Scientist: The target is a bacterial STAS/SEC14 domain-containing protein: MLTVKRIGENRLDIALQGKLDAMQMRTALDELVMQSAGIEHGLMLYDIVSFHLPSLSAIGVELSRLPAMLKLVKQFDRVAVLTDKQWIKTVSELEGALFPGLTIKAFERHQQDQAEAWLVG

The starting binder is a nanobody: QLQLVESGGGLVQAGGSMRLSCAASGSLSGYLAGWHRQAPGKQRELVAAILGEETSADDSVKGRFTISRDNTKNTVYLQMNSLKVEDTAVYYCARFEFDPDGDVAYWGQGTQVTVSS

A model of the two together, with the target as the first chain:
Amino acid sequence: MLTVKRIGENRLDIALQGKLDAMQMRTALDELVMQSAGIEHGLMLYDIVSFHLPSLSAIGVELSRLPAMLKLVKQFDRVAVLTDKQWIKTVSELEGALFPGLTIKAFERHQQDQAEAWLVG
Amino acid sequence: QLQLVESGGGLVQAGGSMRLSCAASGSLSGYLAGWHRQAPGKQRELVAAILGEETSADDSVKGRFTISRDNTKNTVYLQMNSLKVEDTAVYYCARFEFDPDGDVAYWGQGTQVTVSS
């Protein structure tokens, strides 16, 4: 399940838990677009509660939406990623370095307070 | 520039097994990688994917095909068991990367798998 929650004018909180099927992926990506409407210089907390590779049909949906997701990412200045998987931390921070004006910083899931402080600081 | 080279294809009888290899010129660690196939007159379809320690496979091949990876060799494998004539296709390896410029996939040249009855 992937949940999207808008916090005020320029923040999104996203939580990923479990394995997504194609319908869940479509719903989540549509919600992400809707909840990000009008955000400029946004902040995002992305909590990866548990990671499982989505179904192949869900991966197909995600890949088909990727151009729109890349545009949406440009609306954000900072993304904090909560994860206990080292490879996710490494990849997330490297990908952030490819986007001008975006910084992605990864934290352990137990470090949510530190991630929130970094987002607003 | 990442290069992907598939190998291991060929002719096999139905019910047989075959392992495909995809050697990469760079790291596969931390990237979404997968095997696609394209049968004559069909669209290319994703049949198995791997990311980190997680794998996923299409329902039509689940239980028969297993994707795996060896990061020290920068190689992705597809073990294909209980092969059927409908598995006949060109098999392509891919690695996906999220790039601001929109170039999101590197593809190999493909390796032919032919399953005879």
């Amino acid at each position: 399940m992937l949940t999207v929650k808008r916090i005020g004018e320029n923040r999104l909180d996203i939580a990923l838990q479990g394995k997504l099927d194609a319908m869940q992926m479509r719903t989540a990506l549509d919600e992400l677009v809707m909840q990000s409407a009008g955000i400029e210089h946004g902040l995002m907390l992305y909590d990866i509660v548990s990671f499982h590779l989505p179904s192949l049909s869900a991966i197909g949906v995600e890949l088909s939406r990727l151009p729109a997701m890349l545009k949406l990412v440009k609306q954000f200045d900072r993304v904090a990623v909560l994860t206990d998987k080292q490879w996710i931390k490494t990849v997330s921070e490297l990908e952030g370095a490819l986007f001008p004006g975006l910084t992605i910083k990864a934290f352990e899931r137990h470090q949510q307070d530190q991630a929130e402080a970094w987002l607003v600081g | 520039q990442l290069q992907l080279v598939e190998s291991g294809g060929g002719l096999v009888q139905a019910g047989g097994s075959m392992r495909l290899s995809c050697a990469a010129s760079g790291s596969l660690s931390g990237y979404l990688a997968g095997w696609h196939r394209q049968a004559p007159g069909k669209q290319r379809e994703l049949v198995a994917a791997i990311l980190g320690e997680e794998t996923s496979a299409d329902d039509s091949v689940k239980g028969r095909f297993t994707i795996s990876r060896d990061n020290t060799k920068n190689t992705v494998y597809l073990q294909m068991n209980s092969l059927k004539v409908e598995d006949t296709a060109v098999y392509y390896c891919a690695r996906f990367e999220f790039d601001p410029d929109g170039d999101v996939a590197y593809w190999g040249q493909g390796t032919q798998v032919t399953v005879s009855s």

Numbering is sequential along each chain. How does the binder sit?

Colleague: Its CDR2 residues Leu51, Glu54 and Ser56 lie along the target's Phe51–Pro54 loop, and framework Leu46 rests against target Leu56. In CDR3, Phe96, Phe98 and Pro100 cover the target's hydrophobic Leu63, Leu66, Leu98 and Phe99. All structures and binding outcomes here are computed, not measured. Each trial modifies the best design so far, called the template.

Scientist: Take Glu53Leu/Ser56Thr in CDR2. Glu53 grazes target Lys85, while Ser56 contacts target Leu53 and Leu56 and hydrogen-bonds to the Pro54 backbone. Agree or disagree: this variant is predicted to bind better?

Colleague: Disagree; it is predicted to bind far worse. No reliable pose emerges. Threonine's methyl may crowd the backbone contact, though either substitution could be responsible.

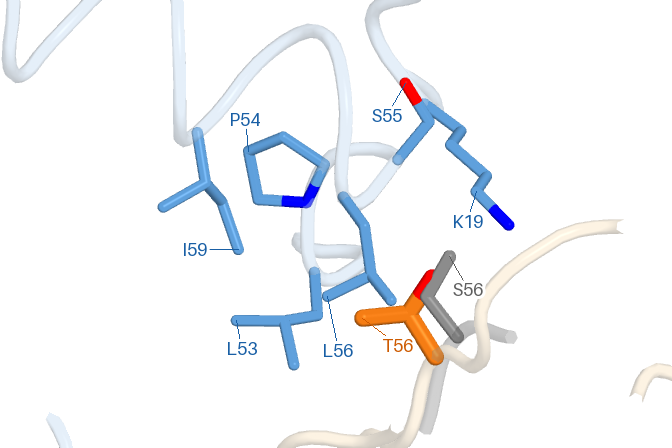
Ser56Thr near target Leu53, Pro54 and Leu56, with the old side chain gray, the new orange and target residues blue. Here and below, any dashes link polar atoms that lie close in one sampled model; some don't hold up in repeat predictions, and the text doesn't count them.

Scientist: Ala57 in CDR2 brushes target Leu56. Is Ala57Trp a predicted improvement?

Colleague: No, a step backward. The binder's placement becomes uncertain, perhaps because an indole needs much more room than a methyl.

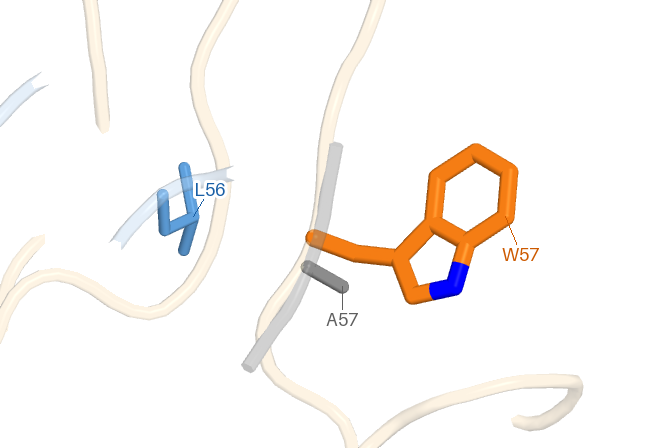
Ala57Trp beside target Leu56.

Scientist: Glu53Ala/Ser56Pro changes the residues by target Lys85 and Pro54 again. Is it favourable for binding?

Colleague: No, it is predicted to be strongly unfavourable, with no dependable pose. Proline lacks serine's hydrogen-bond donors and restricts the backbone, which may matter, but its effect isn't isolated.

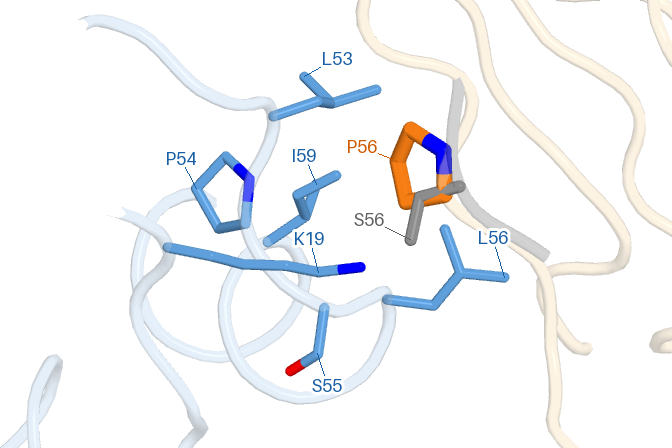
Ser56Pro overlaid on the template pose, near target Leu53, Pro54 and Leu56.

Scientist: Phe98 in CDR3 leans on target Leu66. Does Phe98Asn improve affinity?

Colleague: No, predicted affinity is steady, so the template stays. Asparagine contacts and hydrogen-bonds to target Glu95, while binder Pro100 loses its packing against target Leu98. The polar gain may offset lost hydrophobic contact.

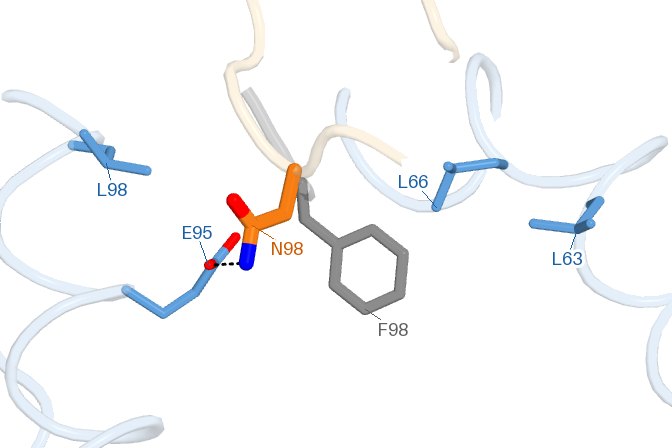
Phe98Asn among target Leu66, Glu95 and Leu98.

Scientist: Glu54 lies against target Phe51, His52 and Leu53. Would you agree that Glu54Trp makes a better binder?

Colleague: I disagree; predicted binding is far worse. No convincing arrangement emerges, suggesting that this target loop suits a flexible, polar side chain better than a bulky ring.

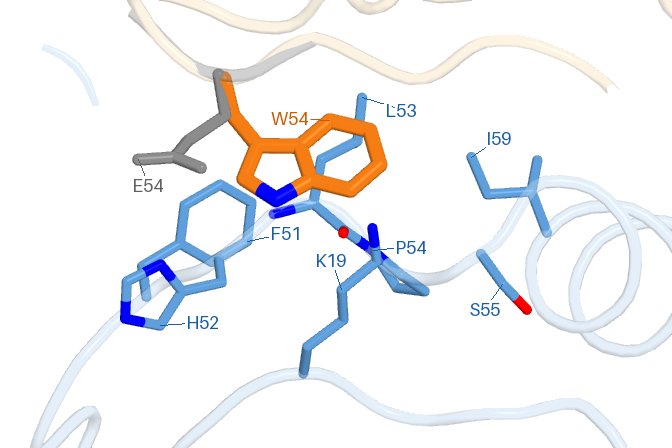
Glu54Trp overlaid on the template pose, near target Phe51, His52 and Leu53.

Scientist: Ser56Trp replaces the serine bonded to target Pro54's backbone. Is that predicted to improve on the template?

Colleague: No, it is a large step backward, leaving the pose unresolved. Here position 56 changes alone, supporting the idea that it needs a small hydrogen-bonding residue.

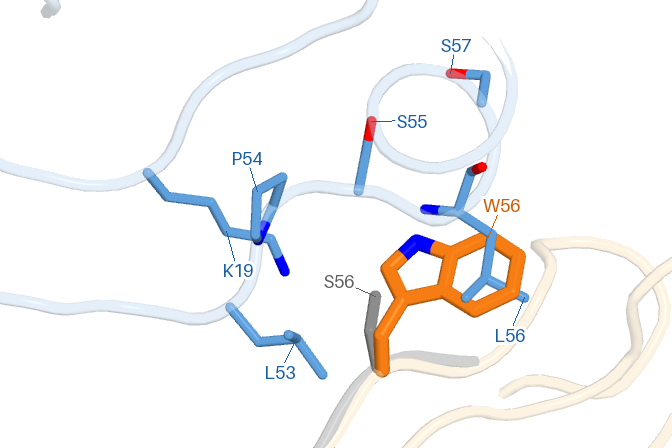
Ser56Trp overlaid on the template pose, near target Pro54 and Leu56.

Scientist: Ala49 in CDR2 lightly touches target Leu53, Leu56 and Ile59. Is Ala49Met favourable?

Colleague: No, the prediction is strongly unfavourable, and the binder can't be placed reliably. Methionine matches those hydrophobic neighbours chemically, so space is probably the problem.

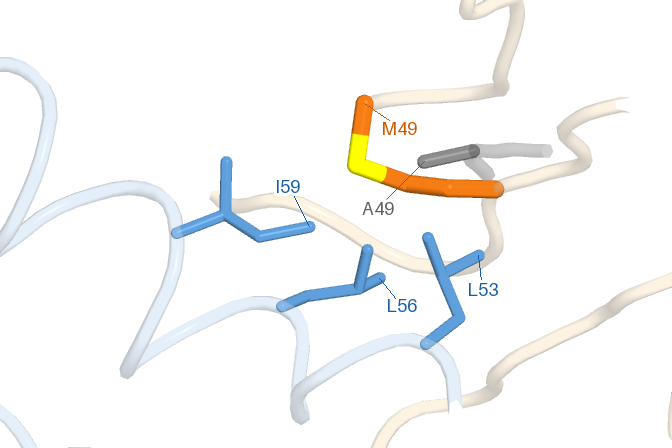
Ala49Met facing target Leu53, Leu56 and Ile59.

Scientist: Leu51 meets target Phe51, Leu53 and Trp87, and Glu54 lies along target Phe51–Leu53. Does Leu51Ile/Glu54Tyr improve affinity?

Colleague: No, computed affinity drops sharply, without a trustworthy pose. Another ring at 54 may be the cause, although isoleucine's different branching could contribute.

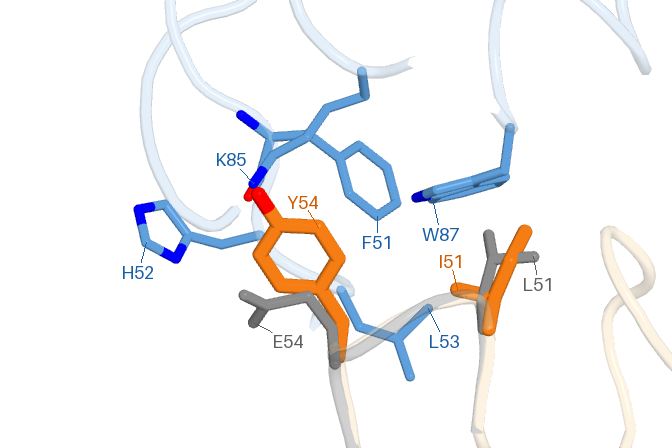
Leu51Ile/Glu54Tyr overlaid on the template pose, near target Phe51, His52 and Trp87.

Scientist: Asp103 in CDR3 has no consistent target contact. Suppose I claim Asp103Tyr binds better: do you agree?

Colleague: I agree; it is predicted to bind better and becomes the template. Tyrosine reaches target Leu66, and binder Ser56 gains a hydrogen bond to target Lys19. A ring probably suits that leucine surface better than a carboxylate.

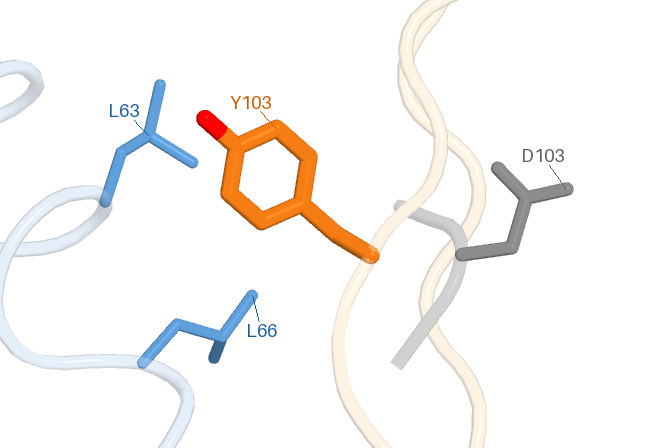
Asp103Tyr beside target Leu63 and Leu66.

Scientist: Glu54 now also hydrogen-bonds to target His52, and CDR2's Asp58 skims target Leu56. Is Glu54Leu/Asp58Tyr a predicted improvement?

Colleague: No, a major step backward, with no settled pose. Leucine cannot make that hydrogen bond, a plausible cost, though Asp58Tyr may share the blame.

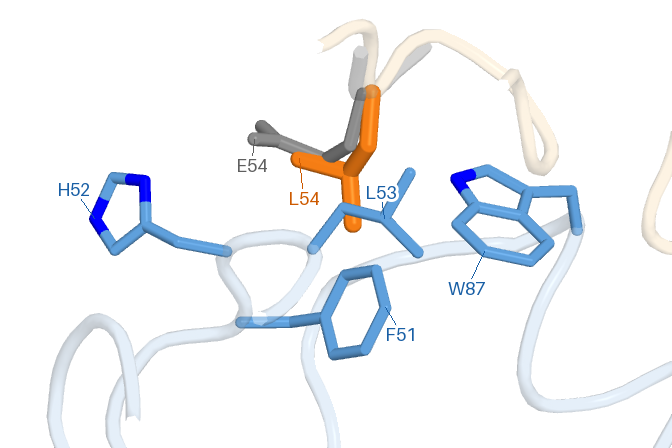
Glu54Leu overlaid on the template pose, near target Phe51, His52 and Leu53.

Scientist: Binder Phe98 now rests on target Leu63 and Leu66. Is Phe98Leu favourable?

Colleague: Yes, it is predicted to be highly favourable, and it joins the template. The leucine nestles among target Leu66, Leu70, Glu95 and Leu98, although binder Pro100 loses packing against target Leu98 and Phe99. A branched aliphatic side chain seems to fit between these helices better than a flat ring.

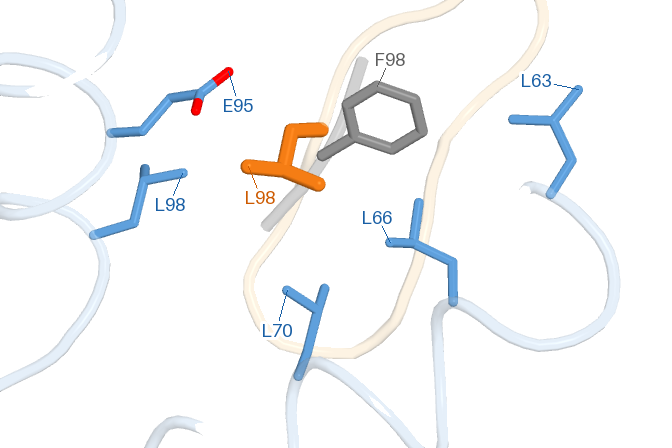
Phe98Leu among target Leu66, Leu70, Glu95 and Leu98.

Scientist: In CDR3, Pro100 now just brushes target Leu70, Leu98 and Phe99, and Gly102 grazes target Leu66, Pro67 and Leu70. Does Pro100Val/Gly102Glu improve affinity?

Colleague: No, modelled affinity falls steeply. Both new residues make only glancing contact, while binder Phe96 and Leu98 lose packing against target Leu63 and Leu66, respectively. Replacing proline and glycine together may reshape the loop.

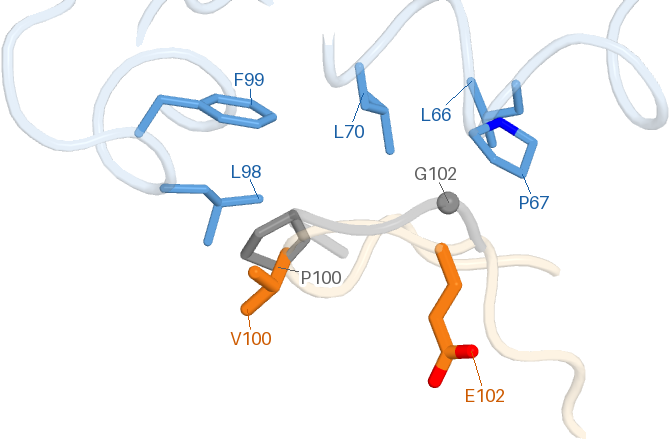
Pro100Val/Gly102Glu near target Leu66, Leu70 and Phe99.

Scientist: Gly102Leu changes only that glycine near target Pro67. Agree or disagree: it binds better?

Colleague: Disagree; it is expected to bind far worse. Leu102 finds no lasting contact, and binder Leu98 loses target Leu98, though binder Pro100 regains target Phe99. The loop may need glycine's small size or backbone freedom.

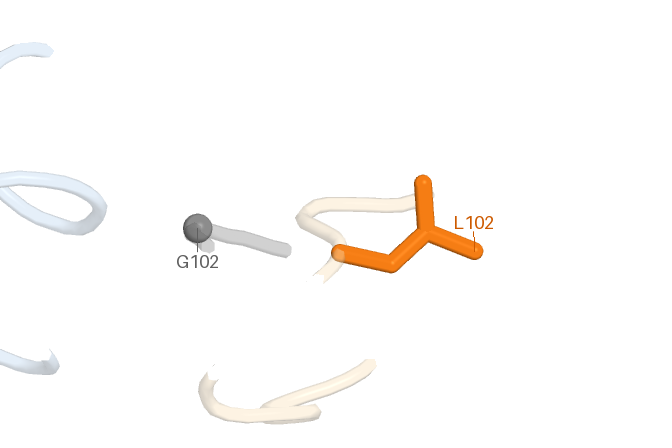
Gly102Leu, with the template overlaid on the variant's pose.

Scientist: Binder Leu98 contacts target Leu66, Leu70, Glu95 and Leu98. Is Leu98Val a predicted improvement?

Colleague: No, roughly equal, so leucine stays. Valine packs only against target Leu70, so the contacts don't explain the tie. Branched aliphatic character may matter more than reach.

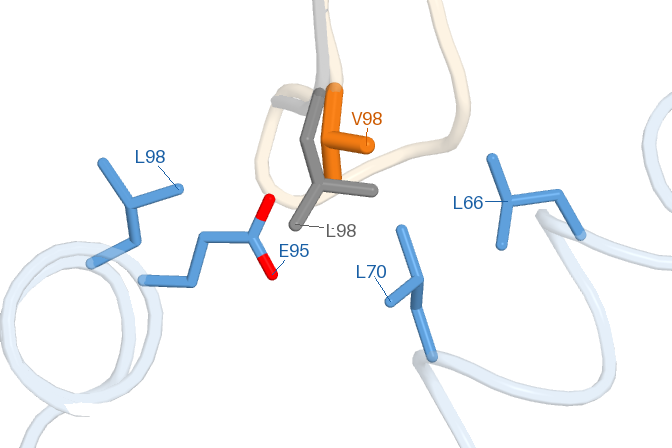
Leu98Val among target Leu66, Leu70, Glu95 and Leu98.

Scientist: Gly30 in CDR1 skims target Val91, and Asp99 in CDR3 skims target Leu70 and Leu98. Is Gly30Leu/Asp99Lys favourable?

Colleague: Yes, the prediction is favourable, and both enter the template. Leu30 settles against target Val91, while Lys99 only grazes target Leu70. Added hydrophobic packing may help, but so might the charge reversal, and neither is tested alone.

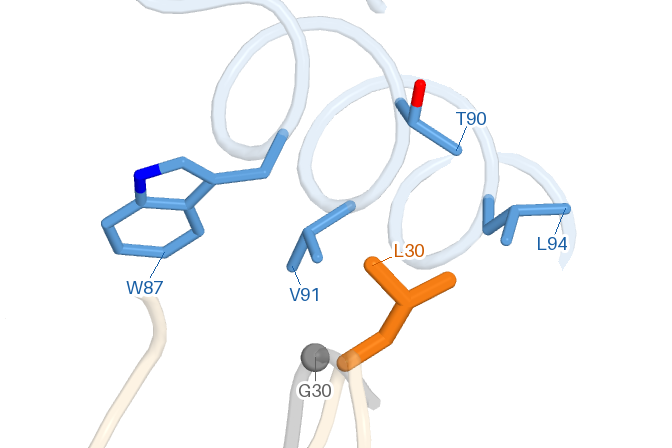
Gly30Leu near target Trp87, Val91 and Leu94.

Scientist: Glu53 now packs against target Lys85 in a salt bridge, and binder Pro100 still brushes target Leu70, Leu98 and Phe99. Does Glu53Trp/Pro100Ile improve affinity?

Colleague: No, predicted affinity holds about level, and the template stays. Trp53 meets target Trp87 and Ile100 meets target Lys74 and Phe99. These gains may balance losing the salt bridge and binder Leu32's contact with target Leu53.

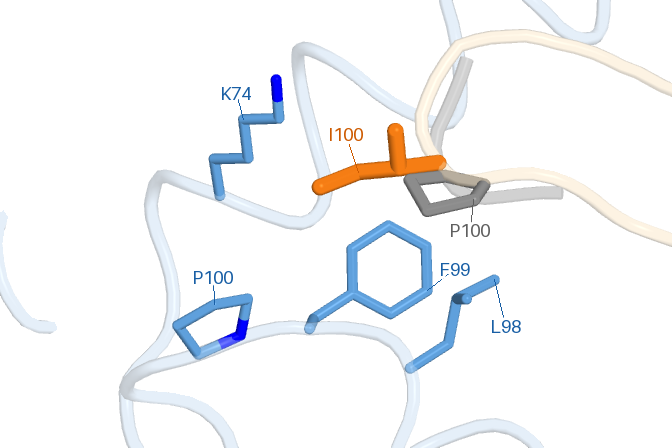
Pro100Ile near target Lys74, Leu98 and Phe99.

Scientist: Tyr103 lies against target Leu63 and Leu66. Would you agree that Tyr103Phe binds better?

Colleague: I disagree; predicted binding is worse. The ring keeps both contacts, but binder Phe96 loses target Leu63 and binder Leu98 loses target Leu70. The hydroxyl may help position CDR3, though it shows no hydrogen bond to the target.

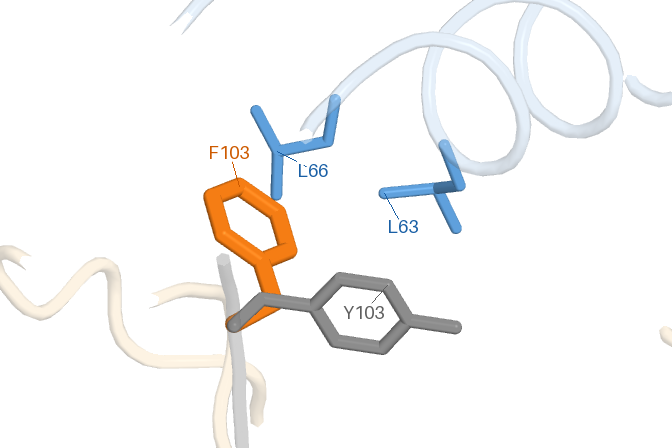
Tyr103Phe beside target Leu63 and Leu66.

Scientist: Glu53 pairs with target Lys85, and CDR2's Thr55 lightly touches target Lys19 and Leu53. Is Glu53Gly/Thr55Pro a predicted improvement?

Colleague: No, a large step backward. Gly53 merely grazes target Trp87, Pro55 grazes target Leu53, and binder Leu98 loses target Leu66. The salt bridge disappears without replacement packing, and either substitution could distort CDR2.

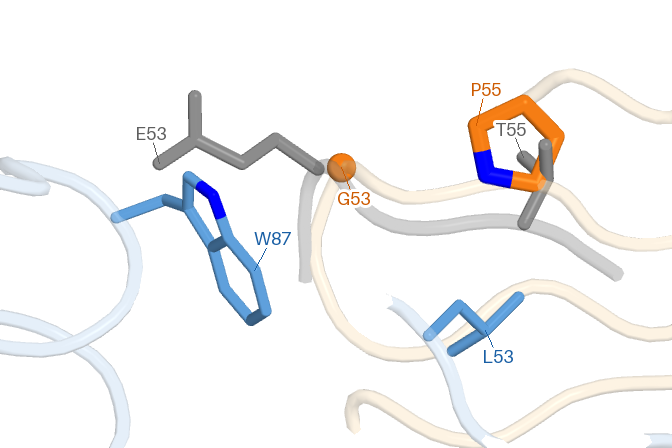
Glu53Gly/Thr55Pro near target Leu53 and Trp87, with the template overlaid on the variant's pose.

Scientist: Which design ranks best overall?

Colleague: Gly30Leu/Phe98Leu/Asp99Lys/Asp103Tyr, which has a confidently modelled interface and far better predicted binding than the start: QLQLVESGGGLVQAGGSMRLSCAASGSLSLYLAGWHRQAPGKQRELVAAILGEETSADDSVKGRFTISRDNTKNTVYLQMNSLKVEDTAVYYCARFELKPDGYVAYWGQGTQVTVSS

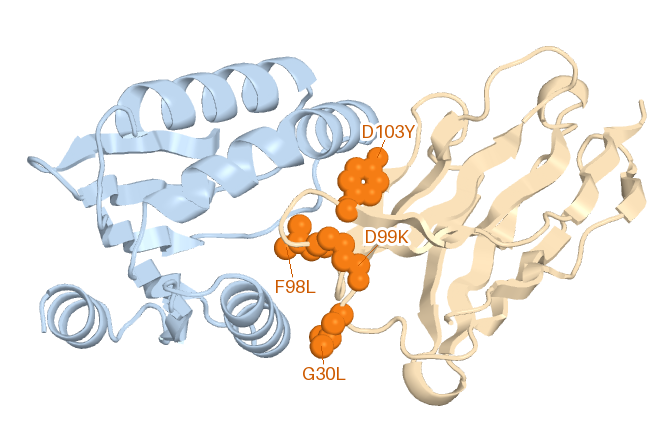
The final complex, with the target pale blue, the binder pale orange and substituted side chains as orange spheres.

Scientist: What does this target want from a binder?

Colleague: The predictions favor hydrophobic coverage of its helices by binder Leu46, Phe96, leucine or valine at 98, and tyrosine at 103, with Leu30 and Lys99 supported as a pair. Along the target's Phe51–Pro54 loop, they favor packing from binder Leu32 and Leu51 and hydrogen bonds from Glu54 and Ser56. Binder Glu53 pairs with target Lys85, though that bridge appears replaceable when other packing is gained.

They argue against bulk at binder positions 49, 56 and 57, hydrophobic replacements for Glu54, and losing Gly102. Both variants that put proline into CDR2 also fare much worse, each alongside another substitution. Even on this leucine-rich surface, added hydrophobic bulk seems useful only where there is room and the binder's loops can keep their shape.